The target was the jmjC domain-containing protein 8-like from Saccostrea cucullata.

Target sequence: MTLHYKFQDGVDDSIFFLGASSSGVSFHKHADAWNRVIYGQKRWFLFPSTHTPPGGVYPGFTQMEWYDRIYPSLSGEDLPMECVQEAGEILYLPEGTYHGTINLGDTVAIGIQKKEASIETEKLFYK

Starting antibody Fv, with heavy (HC) and light (LC) chains each numbered sequentially: VH: QVQLQQSGAELMKPGASVKISCKATGYDEDYQFIEWVKQRPGHGLEWIGEIDLDDGYAHYNEKFKGKATFTADKSSNTAYMQLSSLTSEDSAVYYCARPDDPDNGAIIYWGQGTSVTVSS VL: DIKMTQSPSSMYASLGERVTITCKASQDLFDLVNWFQQKPGKSPKTLIYRAEKLADGVPSRFSGSGSGQDYSLTISSLEYEDMGIYYCLQEFKPPRTFGSGTKLEIK

Backbone model:
Amino acid sequence: MTLHYKFQDGVDDSIFFLGASSSGVSFHKHADAWNRVIYGQKRWFLFPSTHTPPGGVYPGFTQMEWYDRIYPSLSGEDLPMECVQEAGEILYLPEGTYHGTINLGDTVAIGIQKKEASIETEKLFYK
Amino acid sequence: QVQLQQSGAELMKPGASVKISCKATGYDEDYQFIEWVKQRPGHGLEWIGEIDLDDGYAHYNEKFKGKATFTADKSSNTAYMQLSSLTSEDSAVYYCARPDDPDNGAIIYWGQGTSVTVSS
Amino acid sequence: DIKMTQSPSSMYASLGERVTITCKASQDLFDLVNWFQQKPGKSPKTLIYRAEKLADGVPSRFSGSGSGQDYSLTISSLEYEDMGIYYCLQEFKPPRTFGSGTKLEIK
Repeated sequence: MTLHYKFQDGVDDSIFFLGASSSGVSFHKHADAWNRVIYGQKRWFLFPSTHTPPGGVYPGFTQMEWYDRIYPSLSGEDLPMECVQEAGEILYLPEGTYHGTINLGDTVAIGIQKKEASIETEKLFYK
Repeated sequence: QVQLQQSGAELMKPGASVKISCKATGYDEDYQFIEWVKQRPGHGLEWIGEIDLDDGYAHYNEKFKGKATFTADKSSNTAYMQLSSLTSEDSAVYYCARPDDPDNGAIIYWGQGTSVTVSS
Repeated sequence: DIKMTQSPSSMYASLGERVTITCKASQDLFDLVNWFQQKPGKSPKTLIYRAEKLADGVPSRFSGSGSGQDYSLTISSLEYEDMGIYYCLQEFKPPRTFGSGTKLEIK
């Protein structure tokens, strides 16, 4: 289970990520974002906005389920772009990039995402 | 609960364009995709493509590139499909549909359909 | 594109009979198959998702099974209201593709 908390810090949203080994976030996309791993490692799977991840969005498998069942069968144009983010490294995600993650070991990260307004979401994060 | 309300039937002439709307009501979470489906008598169901309501990005079945164009108005929770250069082969019932929610992922909600008839 | 071969194309069955409809995919779908029912003049209604999960409000006489490339929809005891056309759909990757449909008629 990946736990995350979102709080506002001016123009952008700050997000705290805490996850155990093999947990992660399923494929999704959003506005421009930065992710910094503080402790642990994070494995990323990326697809451009023009290429829906096979079996990764609808219906939504967990990222580990997708990695175990679907990823080994992928080839050619269906292959994701991949990287392993080390502690101290920062990853930039352009708006619309499909991405999913798997934590390698217990992992702590902080993300900054361009503000996406929702009246109810904003009320939860203002202090 | 989610309901998808489509615009009414259209009688069109060849070469014209038509725009079909699909309005979601009862929306209670951050939902992203609207699917578009074509049904002609004797030809079953065809997936035309989908649009992400959050960023407006559309993904089209290659068969419909140049024929269909998707747009969305996030403020009104309304998706649109425009069909251009109409021919008799475009005469069909067009459905919008969406998944239940991000965790479920399955297409559950269907609009009532919009009949488009192209006649000379 | 992933081809969905659905059979039979049509069938007659009696009330109370067990009915099975099949779809074979051109590749592994990893259970990412939905089943729909369409009654005359109505929009499709989702019955089964992820190969075997029953959608809310769908009678328990409907069930789905299968894996890999081979999937089935079963009606355990046919009722009059089950008449219509049934479709499978793969949701593994775009373009999403439907089976050609099975028309179910009651004797």

Every structure and change in binding reported here was predicted, not measured.

The first design carried HC G105Y in CDR-H3. By the model's reckoning, it bound about as well as its parent, the starting Fv. The glycine had only grazed target Tyr58, Pro59 and Gly60, whereas the tyrosine rested against Pro59. Elsewhere, HC Tyr31 met target Tyr58, but HC Asp54 approached target Glu116, and those like charges may have offset the added packing. The replacement was not kept.

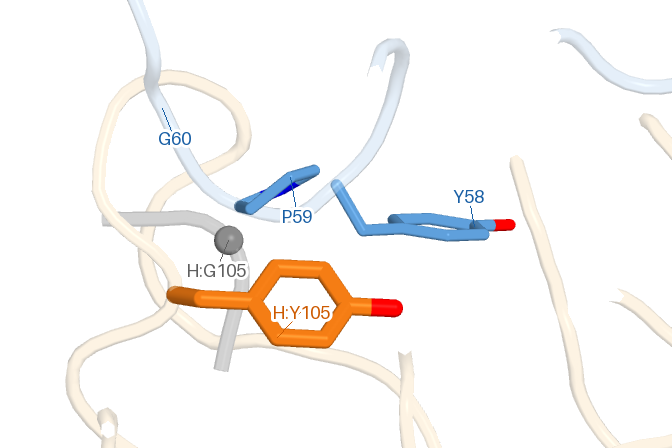
HC G105Y beside target Tyr58, Pro59 and Gly60, with the old side chain gray, the new one orange and target residues blue. Throughout, dashed lines are the polar contacts of just the one model drawn; only those that persist from model to model count as bonds in the text.

Edited by HC D52P, the binder was predicted to hold the target far less strongly. In CDR-H2, Asp52 had lain against target Lys29 and formed a salt bridge with it. The variant could not be placed reliably on the target. Proline removes the charge and restricts the backbone, and either effect could have been responsible. The parent stayed.

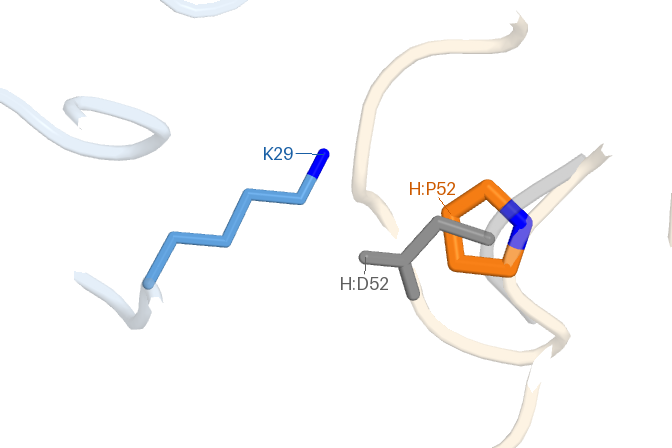
HC D52P near target Lys29, with the variant laid onto the parent's pose.

LC D31E, in CDR-L1, appeared to boost predicted binding. Both aspartate and glutamate formed a salt bridge with Arg69 on a target helix, so the extra methylene may have let the charges meet more comfortably. HC His59 also gained a hydrogen bond to the backbone of target Thr50. This design became the parent.

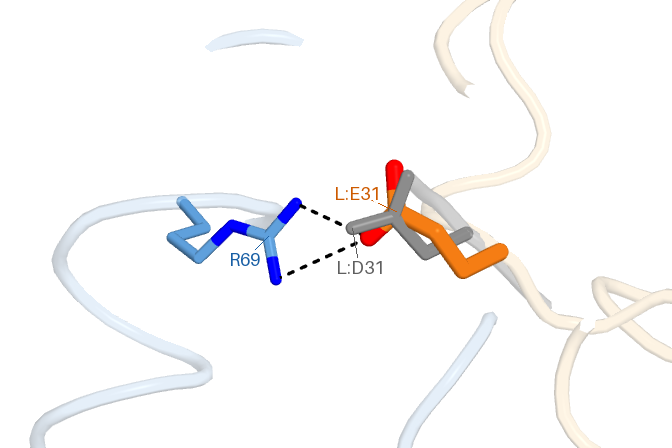
LC D31E beside target Arg69.

With HC F33Y + E50A + D52T, modelled binding got much worse. In the parent, HC Phe33 had packed against target Tyr58, HC Glu50 had hydrogen-bonded to the same tyrosine, and HC Asp52 had paired with target Lys29. No dependable complex emerged for the variant. Removing both carboxylates plausibly cost polar anchoring, but no single replacement could be blamed, and none was kept.

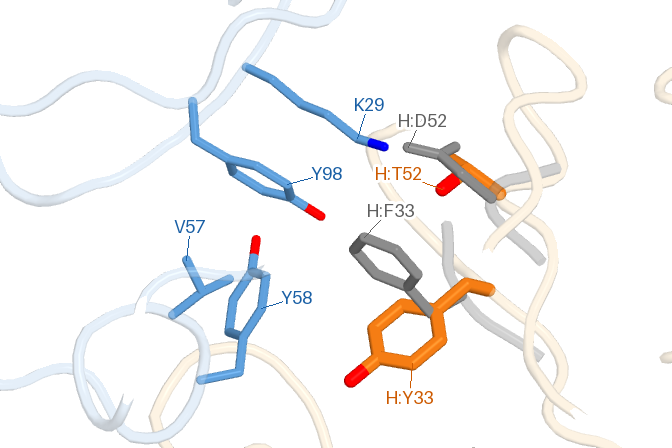
HC F33Y + D52T with target Lys29, Val57, Tyr58 and Tyr98.

Under HC D103T + HC A106N + LC L32P, computed affinity moved sharply downward. HC Asp103 and Ala106 had only skimmed the target around Tyr58, while LC Leu32 had covered the nonpolar side chains of target Pro59 and Phe61. The variant's placement was uncertain. Proline may have removed that cover and distorted CDR-L1, although the CDR-H3 replacements could also have mattered. The parent was retained.

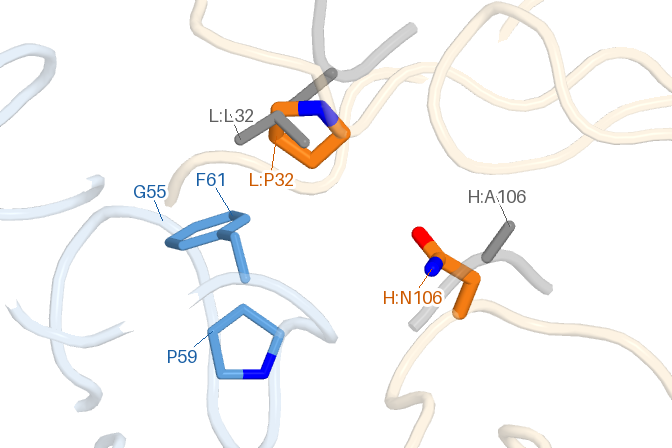
LC L32P + HC A106N with target Gly55, Pro59 and Phe61.

The HC I34M + D101E variant was, by the model's estimate, a stronger binder than the parent. HC position 34 made no lasting target contact with either side chain, and the longer Glu101 just reached target Tyr58, where aspartate had made no steady contact. Elsewhere, HC Phe33 settled against target Tyr98, and HC His59 against target Thr50 and His51. This suggested an indirect adjustment of the loops, attributable to neither replacement alone. Both were carried forward.

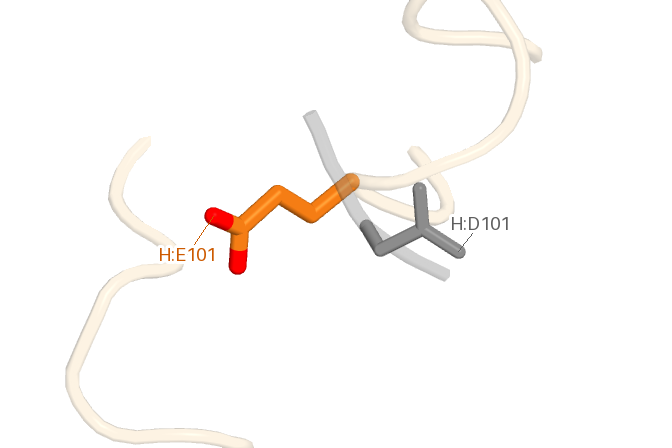
HC D101E, with no target residue close enough to be drawn.

Given HC F33Y alone, the binder was expected to bind less strongly. This CDR-H1 phenylalanine had packed against target Lys29 and Tyr98, but tyrosine only brushed them, along with Val57 and Tyr58. CDR-H2 loosened too: HC Glu50 lost its hydrogen bond to target Thr52, while HC Asp52 and Tyr57 lost their packing against target Lys29 and Gly96, respectively. The added hydroxyl apparently fitted poorly among these neighbours, and phenylalanine stayed.

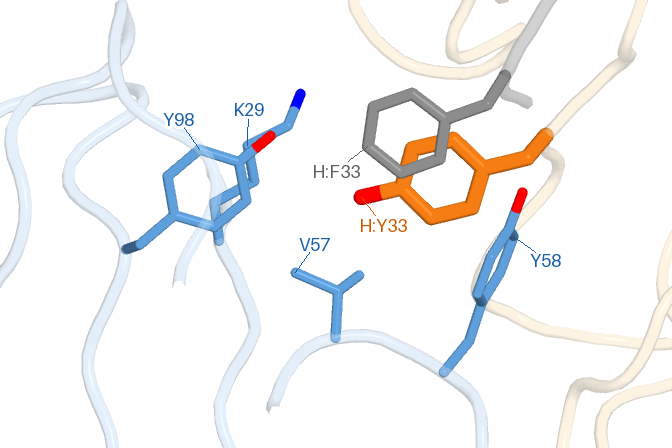
HC F33Y with target Lys29, Val57, Tyr58 and Tyr98.

In the predictions, HC Y57Q + N104L appeared to compromise binding. HC Tyr57 had lain across target Ser49 and Gly96; glutamine kept the Ser49 contact and hydrogen-bonded to target Tyr98. HC Asn104 had packed against target Pro59 and hydrogen-bonded to the backbone of Gly60. Leucine, whose side chain cannot form that bond, scarcely reached Gly60. HC Phe33 also came away from target Tyr98. The design was set aside.

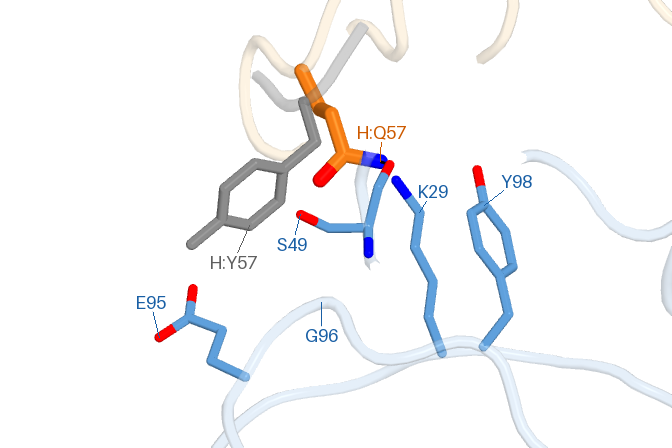
HC Y57Q with target Lys29, Ser49, Glu95, Gly96 and Tyr98.

When it came to HC Y57Q alone, predicted binding stayed about where it was. Glutamine again kept target Ser49 and gave up Gly96, this time hydrogen-bonding to Lys29. HC His59 switched its backbone partner from target Thr50 to Ser49 and took over packing on target Tyr98 from HC Phe33. These exchanges seemed to balance, pointing to N104L as the liability in the preceding pair, at least alongside glutamine. The parent was unchanged.

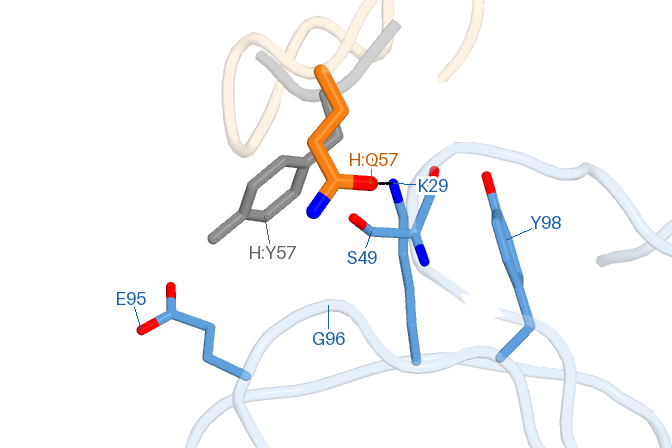
HC Y57Q alone, near target Lys29, Ser49, Glu95, Gly96 and Tyr98.

Under HC Y57W + HC N104S + LC F92L, modelled affinity fell steeply. In CDR-L3, Phe92 had packed against target Pro54, Gly55 and Ile70. Leucine preserved only the backbone-to-backbone hydrogen bond with Gly55, suggesting that this nonpolar patch suited a broad ring. The tryptophan kept target Ser49 but not Gly96, the shorter serine lost the hold on target Pro59 and Gly60, and the binder shifted position. The costs could not be separated, and the design was dropped.

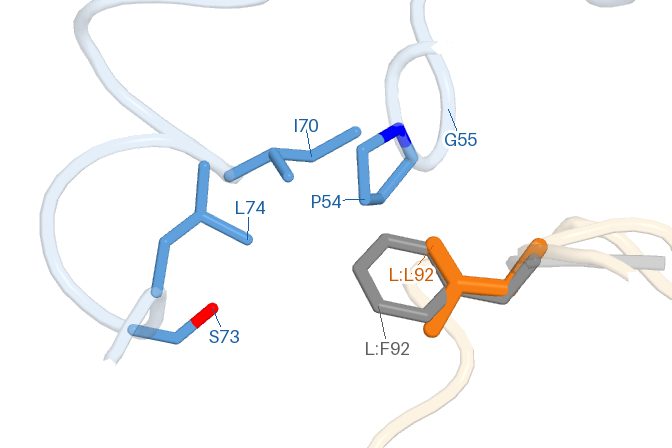
LC F92L with target Pro54, Gly55, Ile70, Ser73 and Leu74.

The model rated the HC Q32N + HC D52G + LC R96Y variant a stronger binder than the parent. HC position 32 had no steady target contact before or after. Glycine gave up the salt bridge and packing with target Lys29, although HC Asp55 paired with that lysine and now also lay against target Glu95. LC Tyr96 lightly touched target Thr52, where arginine had made no lasting contact. These contacts did not readily explain the gain, but they showed that the charge at HC position 52 was dispensable here. All three replacements entered the parent.

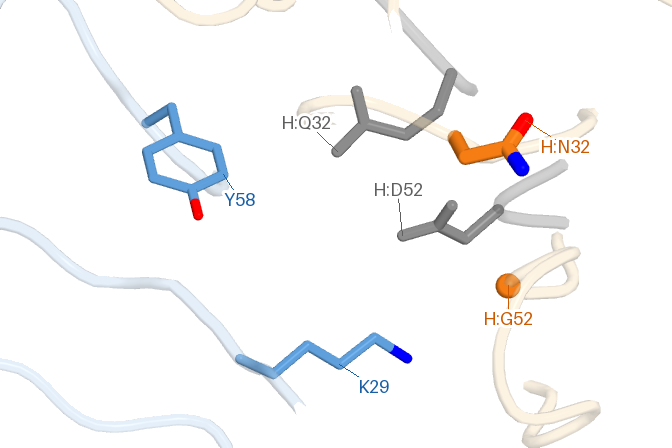
HC D52G + Q32N with target Lys29 and Tyr58.

Once edited by HC G105I + LC F30V, the binder was predicted to bind less strongly. Isoleucine packed against target Gly56, where glycine had merely grazed Val57. Valine still met target Arg69 and Ile70, as the larger phenylalanine had. However, LC Phe92 lost its packing on target Pro54 and Gly55, and HC Asp55 left target Glu95. Either added bulk in CDR-H3 or reduced bulk in CDR-L1 might have unsettled the fit. Neither replacement was kept.

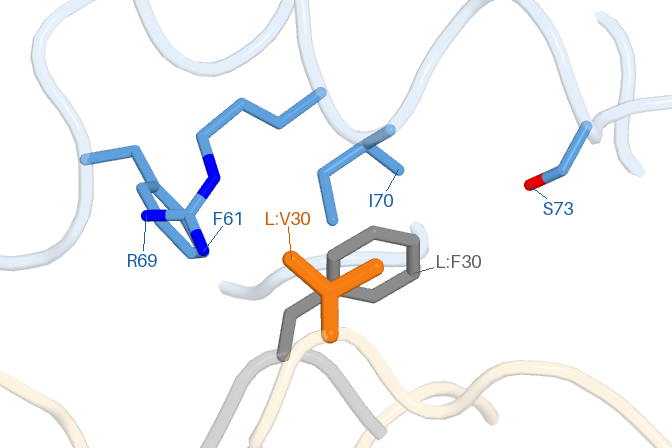
LC F30V with target Phe61, Arg69, Ile70 and Ser73.

HC F33Y + G52D + Y57Q appeared roughly neutral for computed binding. Aspartate restored the salt bridge to target Lys29. Tyrosine and glutamine each hydrogen-bonded to target Lys29 and Tyr98, and glutamine also to the Ser49 backbone. In return, these positions gave up packing on target Val57, Tyr98 and Gly96, and HC Glu50 lost its bond to target Thr52. Polar groups must shed water to pair, which may explain why the new bonds brought no net gain. The parent stood.

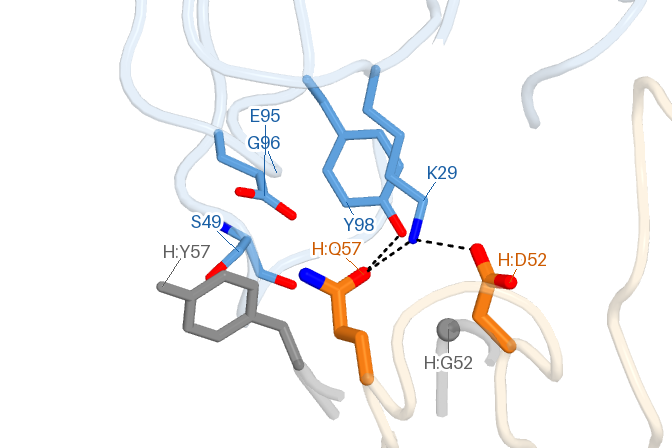
HC Y57Q + G52D with target Lys29, Ser49, Glu95, Gly96 and Tyr98.

As for HC Y31K + HC Y57T + LC Y96L, predicted binding got far worse. HC Tyr31 had packed against target Val57 and Tyr58 and hydrogen-bonded to the Val57 backbone; lysine held none of this. Threonine traded packing on target Ser49 and Gly96 for a hydrogen bond to Lys29, and leucine brushed target Tyr58 instead of Thr52. The binder shifted, perhaps because so much aromatic surface went at once. The design was discarded.

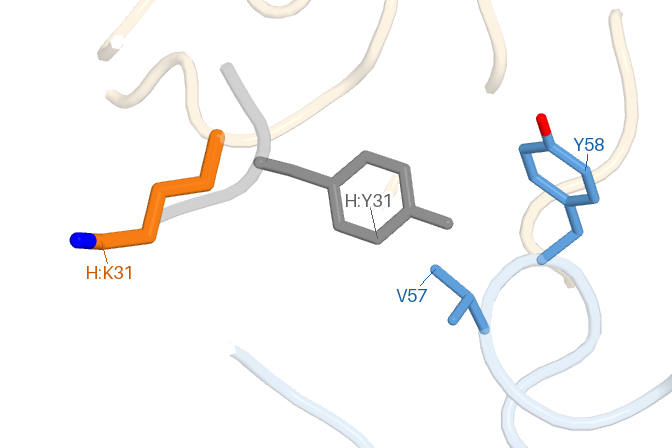
HC Y31K with target Val57 and Tyr58.

The best design combined HC Q32N + I34M + D52G + D101E with LC D31E + R96Y. It was predicted to bind far better than the start, with a confidently modelled interface.

Final sequence: VH: QVQLQQSGAELMKPGASVKISCKATGYDEDYNFMEWVKQRPGHGLEWIGEIGLDDGYAHYNEKFKGKATFTADKSSNTAYMQLSSLTSEDSAVYYCARPDEPDNGAIIYWGQGTSVTVSS VL: DIKMTQSPSSMYASLGERVTITCKASQDLFELVNWFQQKPGKSPKTLIYRAEKLADGVPSRFSGSGSGQDYSLTISSLEYEDMGIYYCLQEFKPPYTFGSGTKLEIK

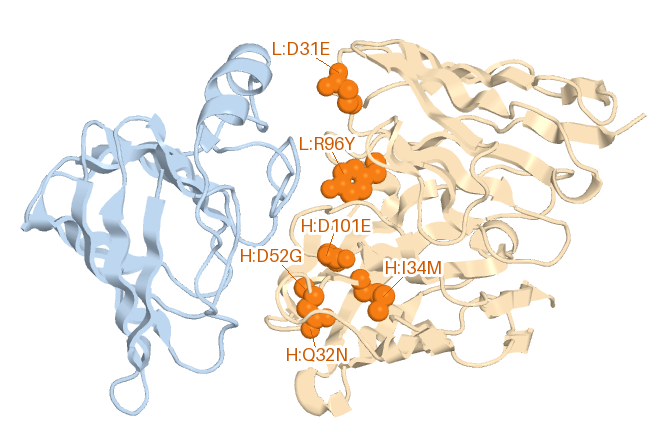
The final complex, with the target pale blue, the binder pale orange and side chains that differ from the start as orange spheres.

Overall, the predictions favored aromatic and nonpolar side chains along the target loop from Ser49 to Phe61: HC Tyr31 on Val57 and Tyr58, HC Phe33 on Val57 and nearby Lys29 and Tyr98, LC Leu32 on Gly55 and Phe61, and LC Phe92 on Pro54 and Gly55. At the target helix, they favored LC Phe30 against Arg69 and Ile70, and glutamate over aspartate at LC position 31. Further salt bridges joined HC Asp55, HC Lys74 and LC Lys93 to target Lys29, Glu116 and Asp78, respectively. HC position 57 accepted tyrosine or glutamine, and HC position 52 glycine or aspartate, in the combinations tried.

The predictions disfavored proline at HC position 52, tyrosine as a lone replacement at HC position 33, and probably leucine in place of HC Asn104. Designs that replaced HC Tyr31 or Glu50, or LC Phe30, Leu32 or Phe92, also fared worse, though always with other replacements present. Extra hydrogen bonds gained at the expense of ring packing brought no predicted advantage.